Target, coenzyme PQQ synthesis D from Pseudomonadota: MINISDSTSVKLSSQFRFQWEEAQQSFVLLYPEGMIQLSASAGEILNRCQQQITIAEIISDLQTAFAEADPNELAADVREFIQEANDQAWLEIKHQKL

Starting binder, a nanobody (VHH): DVQLVESGGGLVQAGGSLRLSCAASGFTFRLYNMYWGRQAPGKGREWVSGINSNGGNTAYASSVKGRFTISRDNAKNTLYLQMNNLKPEDTALYYCVKPRADLYNVLYISLDRAYWGQGTQVTVSS

Co-folded model of the target and the binder:
């Protein structure tokens, strides 16, 4: 069981293509058999996961971009999102060697 | 802190109308789907309606479809519920609901993974 922490690196799984869909007015994940329509918050988080990135870096970037949000609540939402997205196999977890 | 402050409840005769409001703060409102829930005395919480982040799609519980209209104003960080043709069974504490972690663009929500406001009481007399 891999532990997820702020130092954990993630990247969008190569089985998905992340893009904006004008017809849907949302970000989507495309795969060979279909399309997943993302929430707007999920789209913002995954937009930052197109290259390998740590959870701490995602949180810092989002806190800067969305300064009106409570920074601790934003961080908690990101951590919970990453866990849920990993459970759905949307992400590749890059376990950091000690 | 995430804050959700509901208002607009009250006592109304059956067949009447009320408009509920929810003032939201502490998060980027325009990025989140938002929901209304309710809880009648002695009963569990019930999903009532949902609206996506840009306001383009809405959904309703079958018990309220055609009578209630959810809307939002992202410039004012405010969620609304217009309730028409109210029935005694609509009597409940009504809650504004923000999801904690939203993966999918869905218009209904599991109630155990959300932030809830304090609620506004709606009482419908026969």
């Amino acid at each position: 069981m891999i532990n997820i922490s702020d130092s954990t690196s993630v990247k969008l799984s190569s089985q998905f293509r992340f893009q904006w869909e004008e017809a849907q007015q949302s970000f989507v994940l495309l795969y060979p058999e279909g399309m997943i329509q993302l929430s707007a918050s999920a789209g913002e988080i995954l937009n930052r996961c197109q290259q390998q990135i740590t959870i701490a870096e995602i949180i810092s970037d989002l806190q800067t971009a969305f300064a009106e949000a409570d920074p601790n609540e934003l961080a908690a939402d990101v951590r919970e999102f990453i866990q849920e997205a990993n459970d759905q196999a949307w992400l590749e977890i890059k376990h950091q060697k000690l | 802190d995430v804050q959700l402050v509901e208002s607009g409840g009250g006592l109304v005769q059956a067949g009447g109308s009320l408009r509920l409001s929810c003032a939201a703060s502490g998060f980027t409102f325009r990025l989140y789907n938002m929901y209304w829930g309710r809880q009648a005395p002695g009963k569990g919480r019930e999903w009532v309606s949902g609206i996506n982040s840009n306001g383009g799609n809405t959904a309703y519980a079958s018990s309220v479809k055609g009578r209630f209209t959810i809307s939002r104003d992202n410039a004012k960080n405010t969620l609304y519920l217009q309730m028409n043709n109210l029935k005694p069974e609509d009597t409940a504490l009504y809650y504004c609901v923000k999801p904690r972690a939203d993966l999918y663009n869905v218009l209904y929500i599991s109630l155990d993974r959300a932030y809830w406001g304090q609620g506004t009481q709606v009482t419908v007399s026969s």

The site combined a target strand around Gln37, the adjoining loop at Ser39, and helices rich in acidic residues, including Glu73, Asp77, Glu80 and Glu84. The nanobody met it mainly through its CDR1 and CDR3 loops. Its residues are numbered sequentially, not by an antibody scheme.

All structures and outcomes here were computed, not measured. Each step edited the best binder so far, called the reference.

## Step 1: Asp102 and Arg113

The edits, both in CDR3, were aspartate 102 to serine and arginine 113 to glycine. Asp102 had hydrogen-bonded through backbone to target Ser39, while Arg113 formed salt bridges with target Glu80 and Glu84.

Against the reference, the variant ranked lower for predicted binding. It could not be placed reliably on the target. Removing a positive charge from this acidic surface may have hurt.

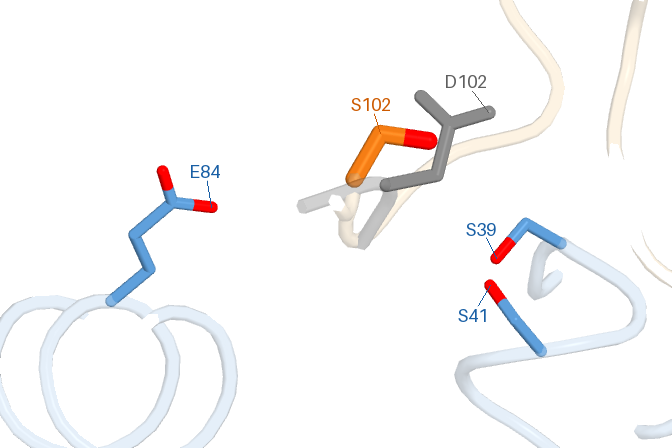
Aspartate 102 to serine near target Ser39, Ser41 and Glu84, with the old side chain gray, the new one orange and target residues blue. In every panel, a dashed line is a polar contact in that particular model; the text goes by what most predictions agree on, which may be fewer bonds.

## Step 2: Leu103 and Asn105

In CDR3, the edits were leucine 103 to tyrosine and asparagine 105 to aspartate. Leu103 had rested against target Phe81, Glu84 and Trp90. The backbones of the two positions paired with target Ser39 and Gln37, respectively.

The modelled interface was about as good as the reference's, so neither edit was kept. Tyr103 preserved leucine's contacts, and Asp105 added a hydrogen bond to Gln37. The patch apparently had room for a ring.

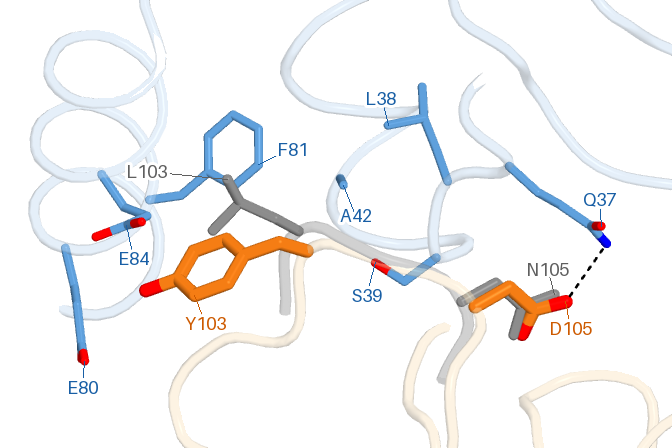
Leucine 103 to tyrosine and asparagine 105 to aspartate, with target Gln37, Ser39, Phe81 and Glu84.

## Step 3: Tyr32 and Asn54

This step changed tyrosine 32 to isoleucine in CDR1 and asparagine 54 to glycine in CDR2. Tyr32 had touched target Ser41 and hydrogen-bonded to target Asp77; Asn54 only grazed target Gln25.

Taking on these edits brought a predicted loss of binding, and no dependable pose emerged. Isoleucine offers Asp77 no polar partner, a possible cause, although glycine may also have loosened CDR2.

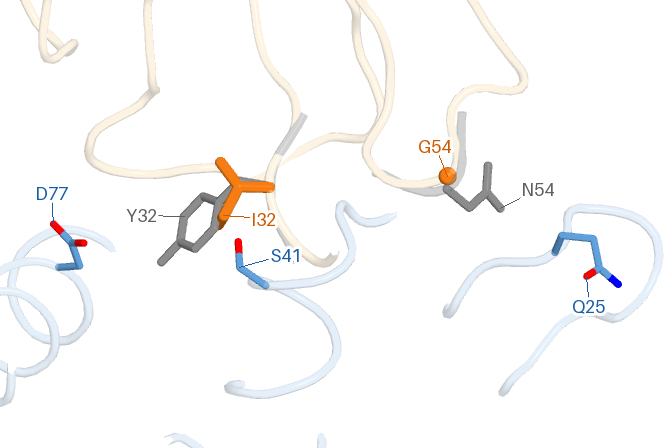
Tyrosine 32 to isoleucine and asparagine 54 to glycine, with target Gln25, Ser41 and Asp77.

## Step 4: Phe27 and Asn105

The edits were phenylalanine 27 to serine in CDR1 and asparagine 105 to histidine. Phe27 had brushed target Ala69, and Asn105 lay along target Gln37.

Introducing them gave a decline in computed binding, with the binder's placement uncertain. Phe27 may have supported its own loop, or histidine may have fitted poorly beside the strand.

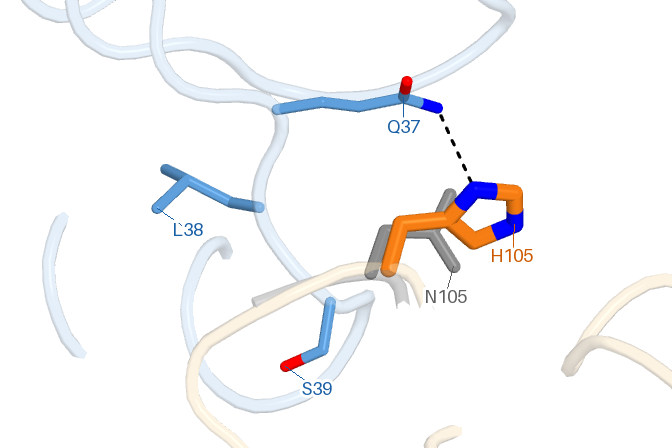
Asparagine 105 to histidine beside target Gln37, Leu38 and Ser39.

## Step 5: Tyr32 and Arg113

Here the edits were tyrosine 32 to lysine and arginine 113 to lysine. The old residues had bonded to target acids, Tyr32 to Asp77 and Arg113 to Glu80 and Glu84.

Afterward, the binder was expected to hold the target about as tightly as the reference, which stayed. Lys32 only skimmed Ser41 and Asp77, while Lys113 retained the Glu84 bridge. Binder Arg30 gained contact with target Phe66, but the binder's N-terminus lost some contacts. Positive charge probably suited the acidic surroundings.

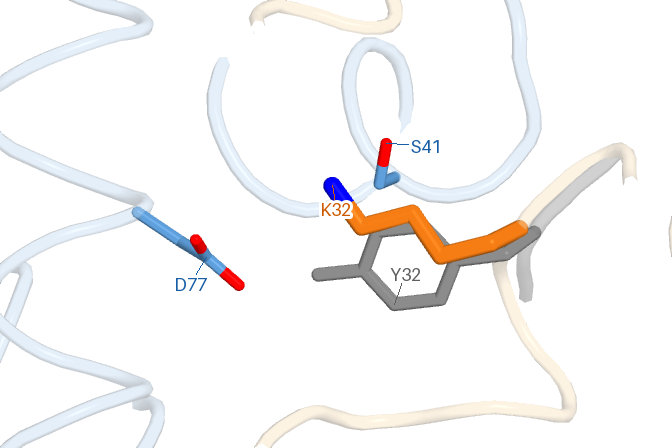
Tyrosine 32 to lysine near target Ser41 and Asp77.

## Step 6: Phe27 and Arg113

This step combined phenylalanine 27 to tryptophan, at the edge of target Ala69, with arginine 113 to lysine, at the bridges to target Glu80 and Glu84.

The variant ranked about level with the reference for predicted binding and was set aside. Neither new residue held a steady target contact. Those particular bridges therefore seemed dispensable, at least with the charge preserved.

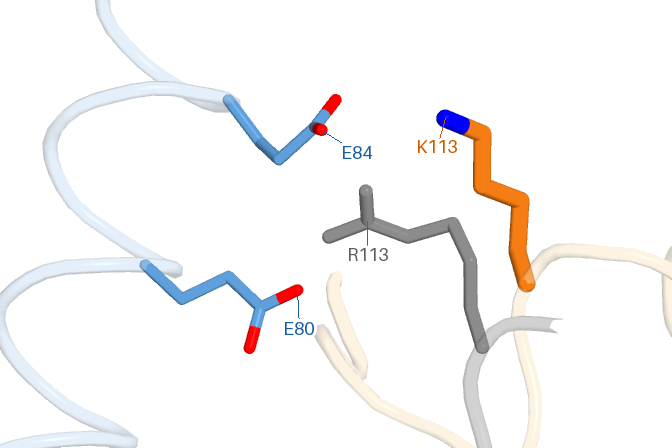
Arginine 113 to lysine near target Glu80 and Glu84.

## Step 7: Asp102 and Leu103

The edits were aspartate 102 to asparagine and leucine 103 to isoleucine. Both old residues had hydrogen-bonded to target Ser39, and Leu103 also leaned on target Phe81, Glu84 and Trp90.

The computed interface was worse than the reference's, with no trustworthy pose. Unlike leucine and tyrosine, isoleucine branches next to the backbone, which may have disturbed the pairing with Ser39.

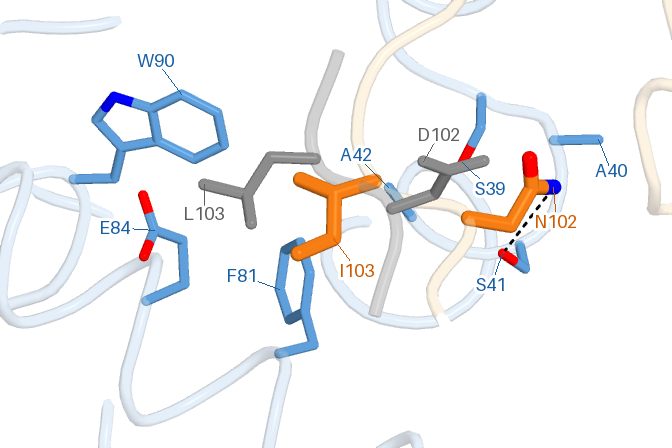
Leucine 103 to isoleucine and aspartate 102 to asparagine, with target Ser39, Phe81, Glu84 and Trp90.

## Step 8: Phe27 and Arg100

This step changed phenylalanine 27 to glutamate and, in CDR3, arginine 100 to proline. Phe27 had grazed target Ala69, and Arg100 formed a salt bridge with target Glu80.

The result was a large predicted loss of binding, and the complex could not be modelled with confidence. Both edits made the binder more negative against an acidic site, and proline may have distorted CDR3.

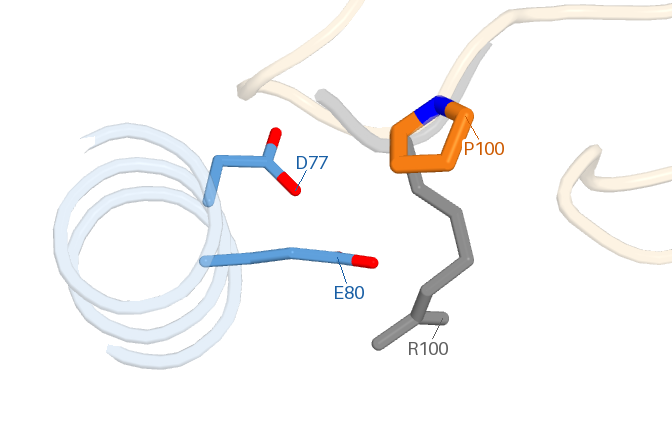
Arginine 100 to proline, laid onto the earlier design's pose, with target Asp77 and Glu80.

## Step 9: Pro99 and Asp102

In CDR3, the edits were proline 99 to arginine and aspartate 102 to serine. Pro99 had no lasting target contact, while Asp102 sat against target Ser39.

Introducing them improved computed binding, and the variant became the reference. Arg99 just reached target Glu84, and Ser102 kept the backbone hydrogen bond. Binder Ala101 shifted from target Glu80 to Asp77, while binder Leu103 gained target Ala85 and Leu31 lost target Ala40. A more positive loop plausibly helped. Ser102 had also appeared in step 1, so the accompanying edit evidently mattered.

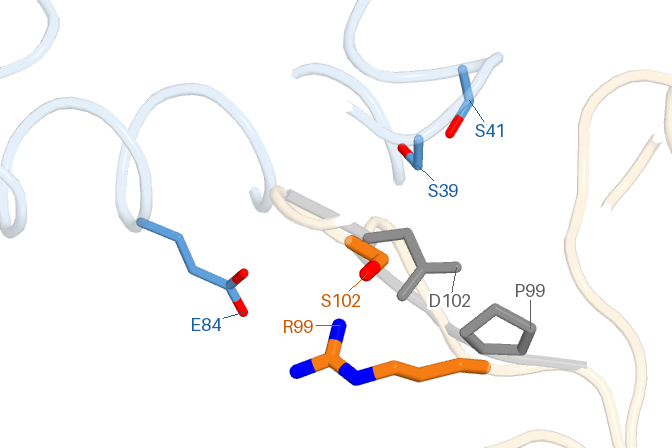
Aspartate 102 to serine and proline 99 to arginine, with target Ser39, Ser41 and Glu84.

## Step 10: Asn105 and Arg113

The edits were asparagine 105 to isoleucine and arginine 113 to tyrosine. Asn105 had paired with target Gln37, and Arg113 with target Glu80 and Glu84.

This binder was expected to hold the target far less tightly, and its position was unresolved. Losing either a small polar residue or a positive charge could have been responsible.

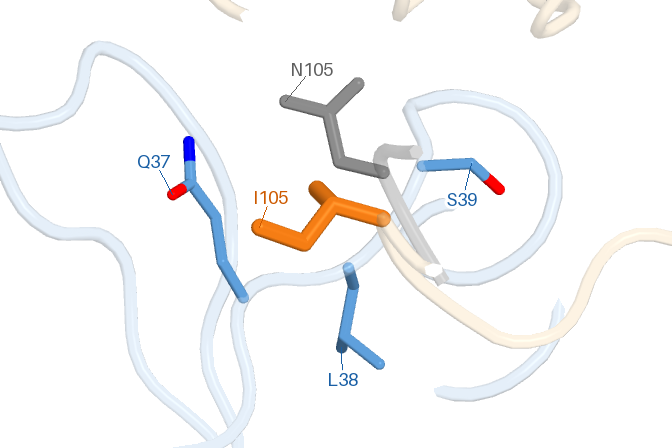
Asparagine 105 to isoleucine beside target Gln37, Leu38 and Ser39.

## Step 11: Thr28 and Asn105

This step paired threonine 28 to leucine, in CDR1, with asparagine 105 to isoleucine. Thr28 had touched target Phe66 and hydrogen-bonded to target Glu68; Asn105 lay against target Gln37.

The variant ranked far below the reference for predicted binding, without a reliable pose. Ile105, shared with step 10, was the natural suspect, though leucine also removed the hydroxyl at 28.

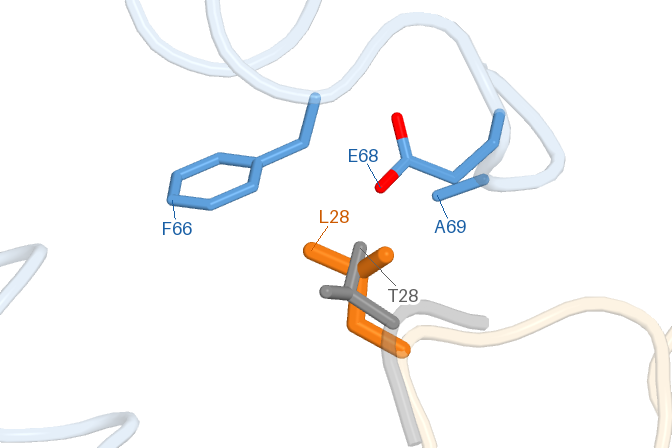
Threonine 28 to leucine near target Phe66, Glu68 and Ala69.

## Step 12: Gly55 and Tyr104

The edits were glycine 55 to aspartate in CDR2 and tyrosine 104 to serine in CDR3. Gly55 had made no steady contact. Tyr104 lay against target Ile36 and Trp90 and hydrogen-bonded to target Gln88.

The modelled interface was far better than the reference's, and both edits were carried forward. Asp55 hydrogen-bonded to target Gln37, while Ser104 lightly touched the target from Ile36 to Ser39. Binder Tyr32 settled against target Asp77 and Ala101 returned to target Glu80, though binder Arg30 lost a bridge to target Glu68. The new bond, relief of crowding at 104, or both may have outweighed the ring's lost contacts.

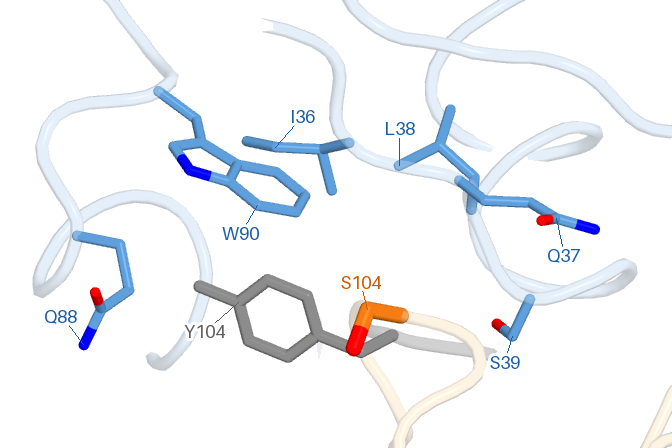
Tyrosine 104 to serine, with target Ile36, Gln37, Gln88 and Trp90.

## Step 13: Ser102 and Tyr115

In CDR3, this step changed serine 102 to asparagine and tyrosine 115 to leucine. Ser102 had hydrogen-bonded through backbone to target Ser39, and Tyr115 to target Glu73.

Taking on the pair improved predicted binding, making this the reference. Asn102 kept the Ser39 bond, while Leu115 scarcely reached Glu73. These contacts did not explain the gain.

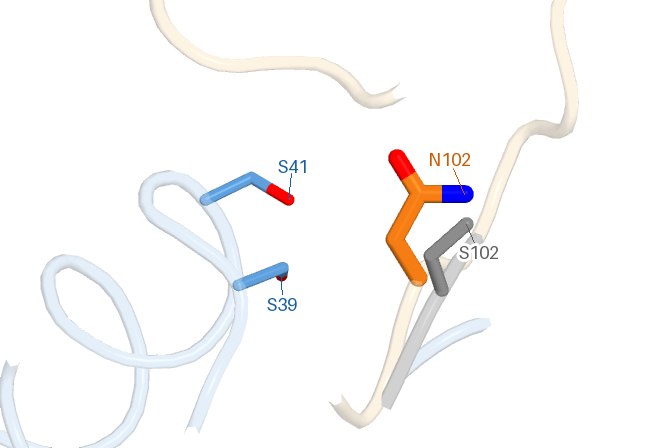
Serine 102 to asparagine near target Ser39 and Ser41.

## Step 14: Leu31 and Leu115

The edits were leucine 31 to phenylalanine in CDR1 and leucine 115 to aspartate. Leu31 had nestled among target Ala40, Ser41, Glu44 and Phe66, pairing its backbone with Ser41. Leu115 grazed target Glu73.

Introducing them gave a steep decline in computed binding. Phe31 reached target Leu74 but left Ala40 and Glu44, and Asp115 made no steady contact. Binder Thr28 lost Phe66, and binder Arg100 lost a hydrogen bond to Glu73's backbone. The ring may have displaced CDR1, while aspartate may have repelled Glu73.

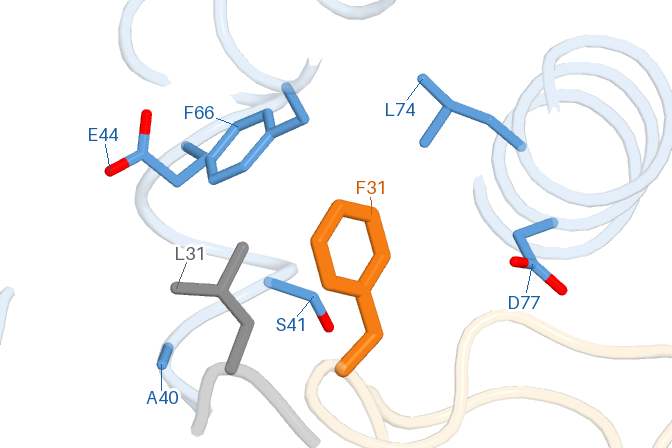
Leucine 31 to phenylalanine among target Ala40, Ser41, Glu44, Phe66 and Leu74.

## Step 15: Asn33 and Arg99

This step changed asparagine 33 to aspartate in CDR1 and arginine 99 to glutamine. Asn33 had brushed target Ser39, and Arg99 by now formed a salt bridge with target Glu84.

The binder was then expected to grip far less tightly. Neither new residue kept a steady contact, and binder Thr28 and Ser53 lost contacts with target Glu68 and Ala40, respectively. The broken bridge and added negative charge were plausible causes.

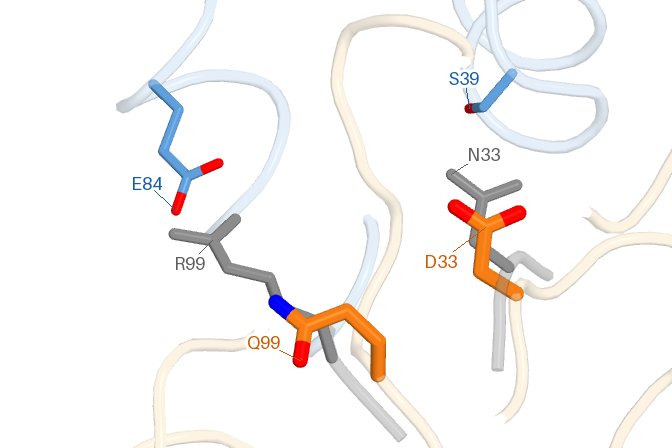
Arginine 99 to glutamine and asparagine 33 to aspartate, with target Ser39 and Glu84.

## Step 16: Leu31 and Ser104

The edits were leucine 31 to isoleucine and serine 104 to tryptophan. Leu31 had sat among target Ala40, Ser41, Glu44 and Phe66, while Ser104 skimmed target Ile36 through Ser39.

The variant ranked far lower for predicted binding and had no convincing placement. Position 31 may have needed leucine's exact shape, or tryptophan may have crowded the strand.

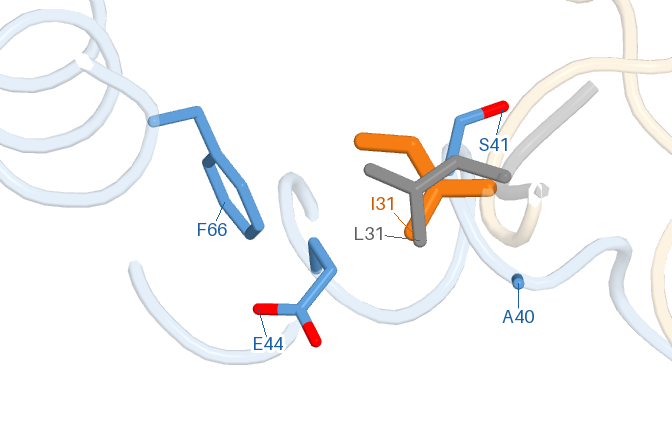
Leucine 31 to isoleucine among target Ala40, Ser41, Glu44 and Phe66.

## The design and its interface

The best design came from step 13 and differed from the start by Asp55, Arg99, Asn102, Ser104 and Leu115. Its interface was modelled confidently, and its predicted binding was far better than the start's.

Its sequence: DVQLVESGGGLVQAGGSLRLSCAASGFTFRLYNMYWGRQAPGKGREWVSGINSNDGNTAYASSVKGRFTISRDNAKNTLYLQMNNLKPEDTALYYCVKRRANLSNVLYISLDRALWGQGTQVTVSS

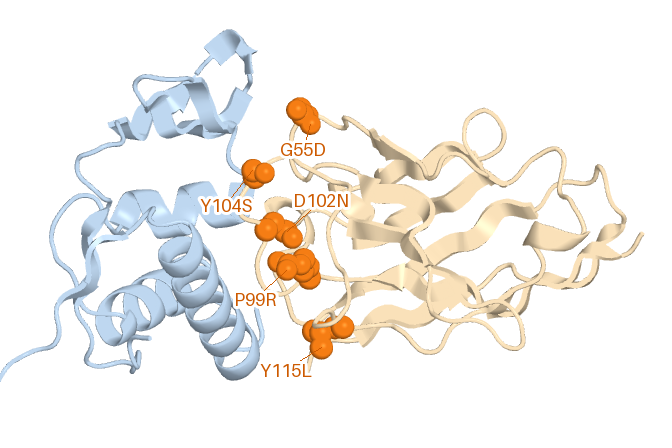
The whole final complex, with the target pale blue, the binder pale orange and side chains that differ from the start as orange spheres.

Because edits came in pairs, individual preferences remained inferences. The predictions favored positive binder residues facing the target's acids: Lys98 at Asp77, Arg99 at Glu84, Arg100 at Glu73 and Asp77, and arginine or lysine at 113. They also favored backbone pairing of binder positions 31, 103 and 105 with target Ser41, Ser39 and Gln37.

Around those anchors, the models favored leucine at binder position 31, leucine or tyrosine at 103 against target Phe81 and Trp90, and an aromatic residue at 27. Thr28 and Tyr32 supplied hydrogen bonds to target Glu68 and Asp77. Small polar residues suited 102, 104 and 105, with Asp55 reaching target Gln37. The predictions argued against isoleucine at 31, 32, 103 or 105, bulk at 104, proline at 100, and added acids or lost positive charges facing the target's acidic surface.